# Side-chain swaps in a minibinder against a probable chorismate pyruvate-lyase

The target was a probable chorismate pyruvate-lyase from Alteromonadaceae.

Target sequence: MFPYSMPVKWQSLRDVTELRPSVADWLLNTGSLTERLQALTSHFKVELLGQKVACPDESERHRLSQNTNNTWQIREVILQGVPLETASKVGTNSTVKRQSMPQDWVFARSVLPDNLCNSTWANLGNQPLGSRIFNDDKFVRGEFEIGKLTYHPLNHKAFSPTQDFWARRSKFTIENYELLVAEAFLPDSPCYW

Starting binder sequence: MRSSSKMSIELIVKFILIMAMGLLADDPEIVREVAEEFGMTEEEYRENYAEFKERMERQSRRR

Predicted structure:
């Protein structure tokens, strides 16, 4: 039930030694994850689990160097797809039966400044951002943090010791605003094909 | 309207939120809403979003 949360023991990339190259290719890719997933299916779907004002968890609060005046929104979604036959042909022996059903590929959790979620943008804090020209120095995507999933995020059942499923997290900074995006690559994810 | 050759900070924030919120940047509804808000065509929207992605990749490589 929303919020599901993503309790992962986050590590810097330097400290992770067991990441297979095929998995690393997905987790450390700085391009659009959504576009990469869309290319593998004709039926891509984003399922909103929920979005509300809520308190970030402890690891999230530690990652955010935020001033004390922000409220946060938590948003959680599932990215789902039905594999194309050609996309699943290499490296899988799965049966074709029931391939018409979407698979859960990625569970994503975002921690967003509440004032940035206003549809009109008129309330971007007390100082509107309009008319400023984008400057690369004012925008930073932090390095990925990586963590192994010991529990399925949606049902909280533990994975067996022989199962290796992973999550990644990034912090984005624009001027004095920060947000977090985390993605858990679920067992059916193309990341593990 | 203005030329789409430069992106404002407001547009960049919008792109970050679309990405962080798990929204599809190519969703026709999202494209229309952002293009209207910023006074651009849908083609200009797509060009700006592609440039945004390129800038993100450059920052990642410059660590």
């Amino acid at each position: 039930m929303f919020p599901y949360s993503m309790p992962v023991k986050w590590q810097s990339l330097r400290d992770v030694t067991e990441l297979r190259p095929s998995v690393a290719d997905w987790l450390l890719n700085t391009g659009s994850l959504t576009e990469r997933l869309q290319a593998l299916t004709s039926h891509f779907k984003v399922e909103l689990l929920g979005q509300k004002v809520a308190c970030p968890d402890e690891s999230e609060r530690h990652r955010l160097s935020q001033n004390t005046n922000n409220t946060w929104q938590i948003r959680e979604v599932i990215l789902q797809g039905v594999p194309l036959e050609t996309a699943s042909k290499v490296g899988t022996n799965s049966t074709v039966k029931r391939q018409s059903m979407p698979q859960d590929w990625v569970f994503a959790r975002s921690v967003l400044p509440d004032n940035l979620c206003n549809s009109t943008w008129a309330n971007l804090g007390n100082q509107p951002l309009g008319s400023r020209i984008f400057n690369d120095d004012k925008f930073v995507r932090g390095e990925f943090e990586i963590g192994k999933l010991t529990y399925h995020p949606l049902n909280h059942k533990a994975f067996s010791p022989t199962q290796d499923f992973w999550a990644r997290r990034s912090k984005f900074t624009i001027e004095n605003y920060e947000l977090l995006v985390a993605e858990a690559f679920l067992p059916d994810s193309p990341c593990y094909w | 309207m203005r030329s789409s050759s430069k992106m404002s900070i407001e547009l960049i924030v919008k792109f970050i939120l679309i990405m962080a919120m798990g929204l599809l940047a190519d969703d026709p509804e999202i494209v229309r809403e952002v293009a209207e808000e910023f006074g651009m065509t849908e083609e200009e929207y797509r060009e700006n979003y592609a440039e945004f992605k390129e800038r993100m990749e450059r920052q990642s490589r410059r660590r």

All structures and outcomes below come from computation, and none was measured.

## Step 1: Ile16→Tyr

Ile16, in the binder's first helix, lay against a hydrophobic patch formed by the target's Phe139, Phe172, Ile174 and Leu179. With tyrosine there, the modelled interface deteriorated.

The binder adopted a different pose, in which Tyr16 hydrogen-bonded to the target's Asp104. The original patch probably could not accommodate a larger ring with a polar tip.

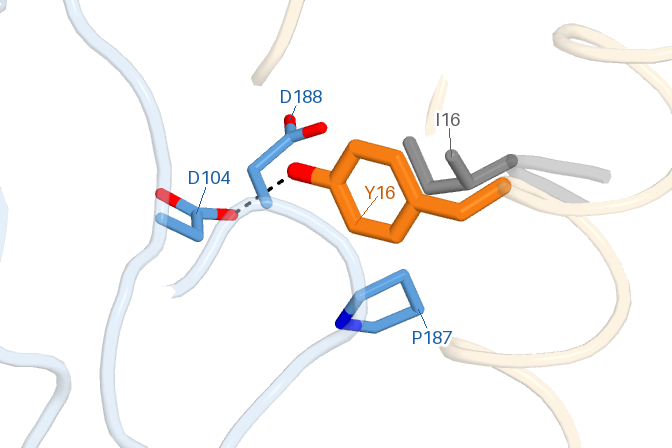
Ile16→Tyr near the target's Asp104, Pro187 and Asp188, with the old binder superposed on the new pose (old side chain gray, new one orange, target residues blue). Each close-up shows one of several predicted models, with close polar atoms joined by dashes; some don't hold up in repeat predictions, and the text doesn't count them.

## Step 2: Met7→Trp

Met7, in the loop before the first helix, formed a main-chain hydrogen bond with the backbone of the target's Phe134. The swap was predicted to be harmful.

The variant could not be placed reliably on the target. Tryptophan offers the same backbone groups, so its bulk may have disturbed the loop's approach.

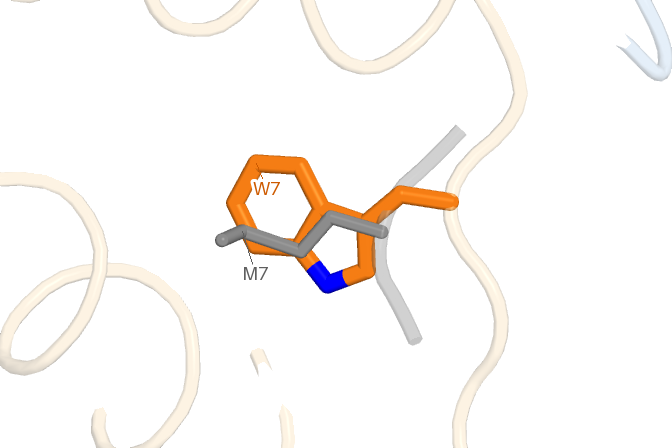
Met7→Trp superposed on the earlier pose, with no target residue near enough to draw.

## Step 3: Lys14→Met

Lys14, in the first helix, rested against the target's Trp121. Methionine was predicted to be harmless but brought no advantage, and the starting design remained the current lead.

Met14 touched the target's Thr120 instead, amid small rearrangements elsewhere. The lysine's charge seemed dispensable.

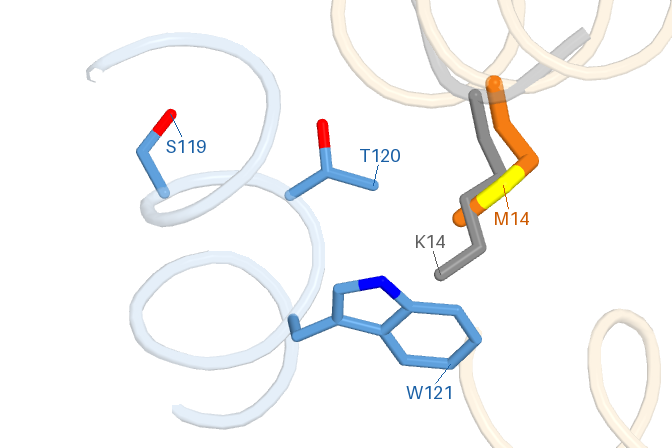
Lys14→Met beside the target's Ser119, Thr120 and Trp121.

## Step 4: Ala20→Pro/Glu57→Lys

The backbone of Ala20, in the first helix, hydrogen-bonded to the target's Ser110, while Glu57, in the third helix, had no consistent partner. The modelled interface deteriorated.

No dependable binding arrangement emerged. Proline lacks an amide hydrogen and distorts helices, making it the likelier cause, although the charge reversal was not tested separately.

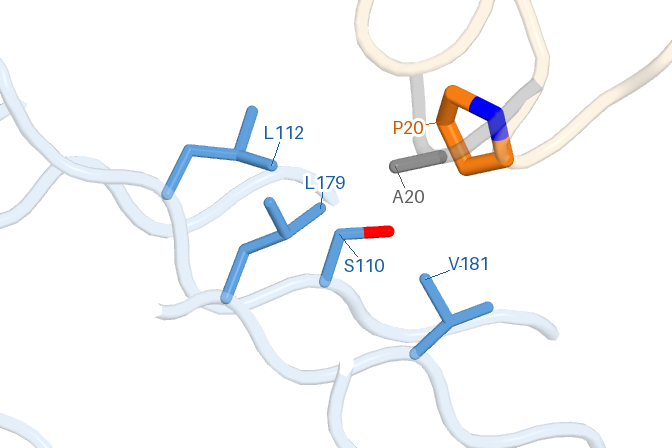
Ala20→Pro superposed on the earlier pose, near the target's Ser110, Leu112, Leu179 and Val181.

## Step 5: Leu17→Tyr

Leu17, also in the first helix, nestled against the target's Leu116 and Trp121. Tyrosine was predicted to be very harmful.

The binder's position became uncertain. A site suited to a compact aliphatic group probably had neither room for the ring nor a partner for its hydroxyl.

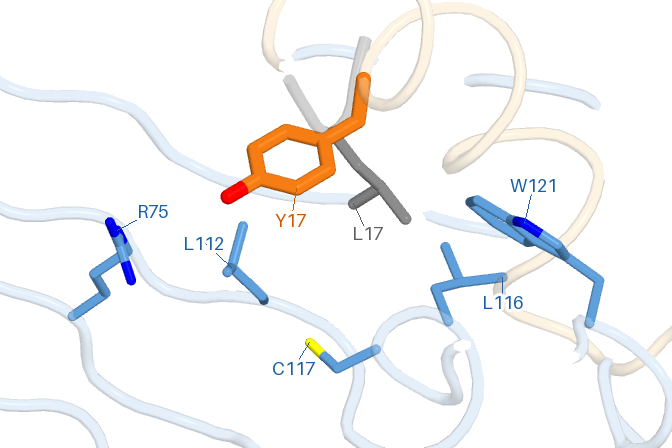
Leu17→Tyr superposed on the earlier pose, among the target's Arg75, Leu112, Leu116 and Trp121.

## Step 6: Arg55→Ile

Arg55, in the third helix, leaned on the target's Phe134 and formed a salt bridge with Asp136. The modelled interface improved, and the variant became the current lead.

Ile55 gave up the salt bridge but touched Phe134, Asp136 and now Phe139. Covering these aromatic rings with a nonpolar side chain was apparently worth more than the ion pair.

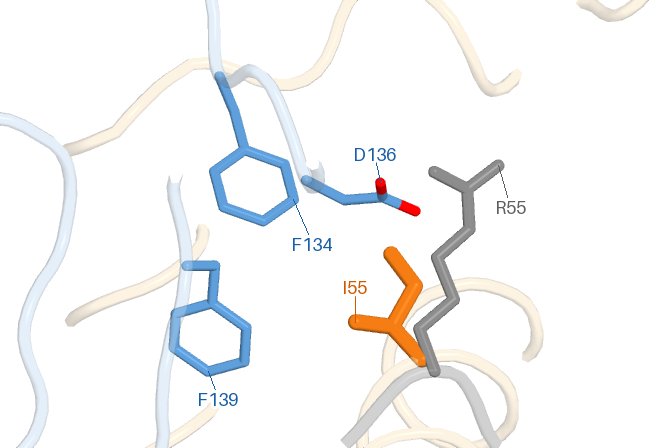
Arg55→Ile beside the target's Phe134, Asp136 and Phe139.

## Step 7: Met21→Phe

In the current lead, Met21 of the first helix reached the target's Arg75, Val77, Ala108, Arg109, Ser110 and Val181. Phenylalanine made the modelled interface deteriorate sharply.

Phe21 retained only the contact with Ser110. Flexible methionine could presumably follow this largely strand-built surface in a way that a rigid ring could not.

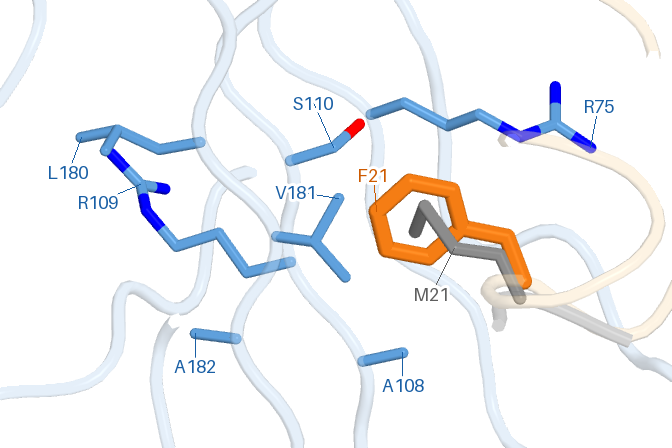
Met21→Phe near the target's Arg75, Ala108, Ser110 and Val181.

## Step 8: Leu17→Arg/Ala20→Gly

Leu17 now lay against the target's Leu112, and Ala20 grazed a surface including Thr34, Leu79 and Val181. Together, the swaps were predicted to be very harmful.

The model found no convincing placement. Arginine would bring charge into hydrophobic surroundings, and glycine could loosen the helix. Either might have been responsible, though the earlier tyrosine result also suggested that position 17 disfavored large, polar groups.

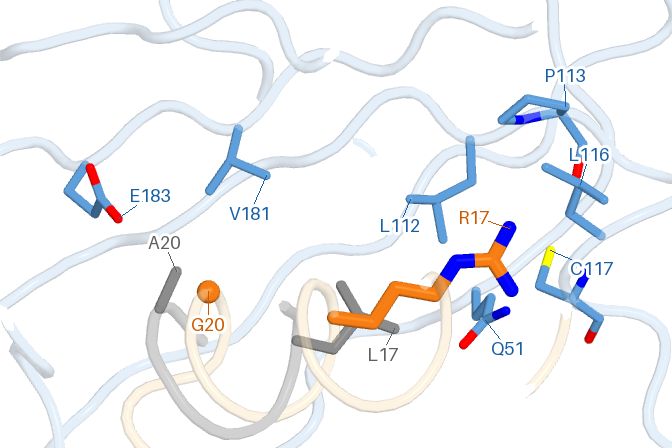
Leu17→Arg/Ala20→Gly superposed on the earlier pose, near the target's Leu112, Leu116, Val181 and Glu183.

## Step 9: Met19→His/Arg63→Gln

Met19, in the first helix, touched the target's Gly31 and Ser32 and made backbone hydrogen bonds with Leu33 and Thr34. The binder's last residue, Arg63, had no regular contact. The pair was predicted to be helpful and joined Ile55 in the current lead.

His19 lay against the target's Phe172, and Gln63 reached Glu143. The binder's Gln59 gained a hydrogen bond to the backbone of Asp136, while a few other contacts disappeared. Ring-to-ring packing at position 19 may have contributed, but neither swap could be credited alone.

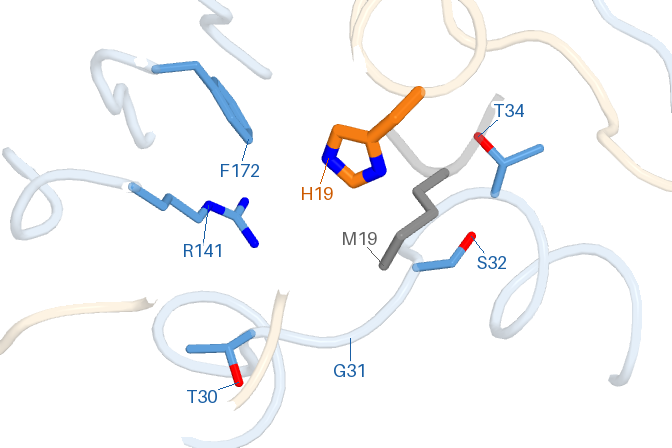
Met19→His near the target's Gly31, Ser32, Thr34 and Phe172.

## Step 10: Gln59→Lys

Gln59, in the third helix, sat against the target's Asp136 and Phe139 and hydrogen-bonded to their backbones. On its replacement by lysine, the modelled interface deteriorated.

Lys59 kept those interactions and added a salt bridge with Asp136, so the contacts did not explain the result. One possibility is that stripping water from the charged group cost more than the bridge returned.

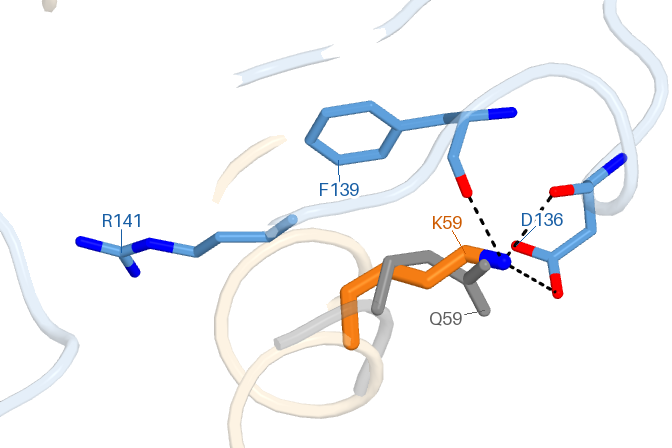
Gln59→Lys beside the target's Asp136, Phe139 and Arg141.

## Step 11: Met7→Phe/Gly22→Ala

Met7 still paired with the backbone of the target's Phe134. Gly22, in the loop after the first helix, only skimmed Thr34, Val46 and Leu79. The modelled interface deteriorated severely.

The pose shifted. Phe7 touched Phe134 without the backbone bond, and the binder's Ile9 lost its own backbone bond to Arg132, although Ala22 gained a hydrogen bond to Thr34 and contact with Leu79. An aromatic group at position 7 may again have disturbed the loop, or the added methyl at 22 may have displaced the binder.

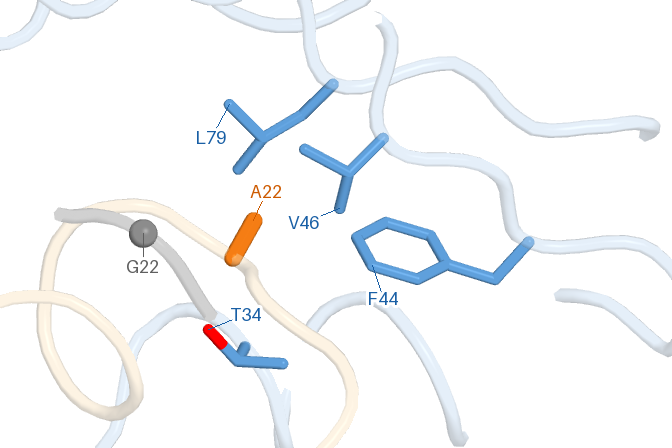
Gly22→Ala among the target's Thr34, Phe44, Val46 and Leu79.

## Step 12: Val13→Leu

Val13, in the first helix, contacted the target's Leu116 and Ile174. Leucine left the modelled interface about as good as before and was not carried forward.

Leu13 kept both partners and also reached Trp121 and Tyr177. The site seemed to have room for a slightly longer aliphatic group without rewarding it.

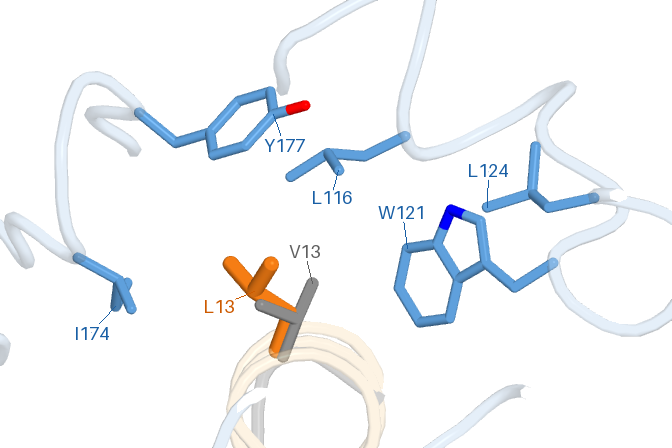
Val13→Leu among the target's Leu116, Trp121, Ile174 and Tyr177.

## Step 13: Leu23→Val/Glu57→Asp

Leu23, in the loop after the first helix, brushed the target's Thr34 and Arg75, and Glu57 lightly touched Thr30. These conservative swaps were predicted to be very harmful.

Both new residues kept the same faint contacts. Elsewhere, the binder's Tyr49 lost its hydrogen bond and packing with the target's Glu35, and Gln59 its packing against Asp136. An indirect effect on the third helix was plausible, since aspartate favors helices less than glutamate does, but the valine could also have been responsible.

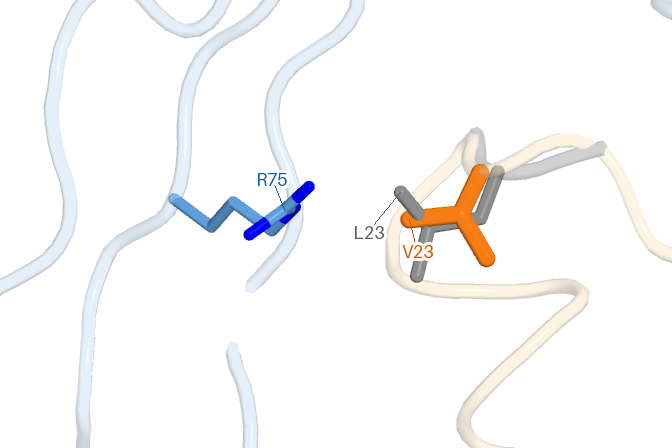
Leu23→Val beside the target's Arg75.

## Step 14: Asp26→Asn/Gln63→His

Asp26, in the same loop, made only glancing contact with the target's Gln38, while Gln63 lay against Glu143. The modelled interface improved, and both swaps entered the current lead.

Asn26 hydrogen-bonded to Gln38, whereas His63 scarcely reached Glu143. The binder's Lys6, Ile9 and Leu17 also gained contacts with Ile133, Lys138 and Leu112, respectively. A neutral amide can both donate and accept hydrogen bonds and may have suited Gln38 better, though its effect was not isolated.

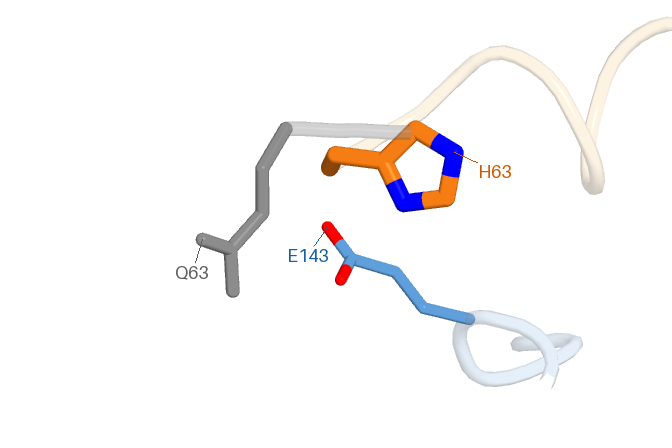
Gln63→His near the target's Glu143, with the old binder superposed on the new pose.

## Step 15: Tyr49→Arg/Arg61→Ala

In the third helix, Tyr49 lay along the target's Glu35 and hydrogen-bonded to it, while Arg61 had no lasting partner. The combination was predicted to be harmful and was not kept.

Arg49 formed a salt bridge with Glu35 but lacked the ring's packing, and Ala61 stayed free of contacts. The first helix traded several interactions, losing the salt bridge from Glu10 to the target's Arg132. The new ion pair may have been poor compensation, but the swaps' separate effects remained unknown.

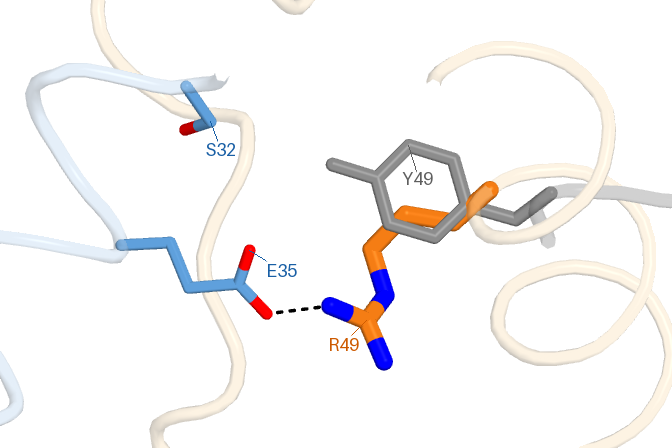
Tyr49→Arg beside the target's Ser32 and Glu35.

## What the predictions favor at this target

The best design came from step 14 and differed from the start by Met19→His/Asp26→Asn/Arg55→Ile/Arg63→His. Its interface was modelled with confidence and ranked far above the original.

Final binder sequence: MRSSSKMSIELIVKFILIHAMGLLANDPEIVREVAEEFGMTEEEYRENYAEFKEIMERQSRRH

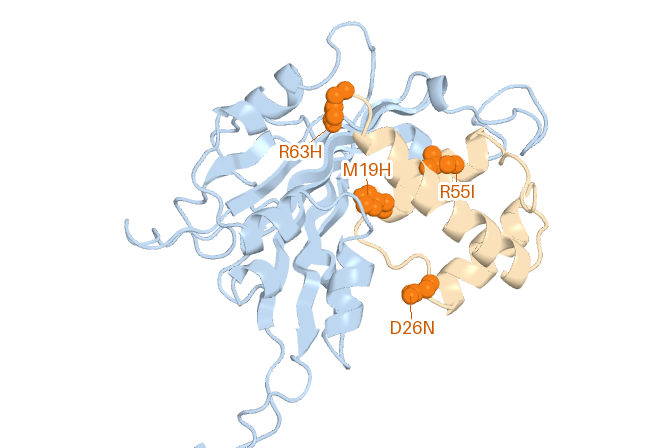
The final complex, with the target pale blue, the binder pale orange and the side chains that differ from the start as orange spheres.

The predictions favored aliphatic side chains along the first helix: isoleucine at 16 against the target's Phe139, Phe172, Ile174 and Leu179, leucine at 17 against Leu112 and Leu116, and flexible methionine at 21 near Arg75. Position 13 accepted valine or leucine. In the third helix, nonpolar Ile55 suited the target's Phe134 and Phe139, and His19, from the first helix, lay with Met56 against Phe172.

Around this core, the preferred design used backbone bonds from Met7 and Ile9 to the target's Phe134 and Arg132. It also placed neutral polar groups at Asn26, Tyr49 and Gln59, facing Gln38, Glu35 and the backbone of Asp136 and Phe139, respectively.

The predictions argued against larger aromatic rings at 7, 16, 17 and 21, and against lysine at 59 despite its salt bridge. Evidence from paired swaps was less certain, but it discouraged proline or glycine at 20, alanine at 22, valine at 23, arginine at 17 or 49, and lysine or aspartate at 57.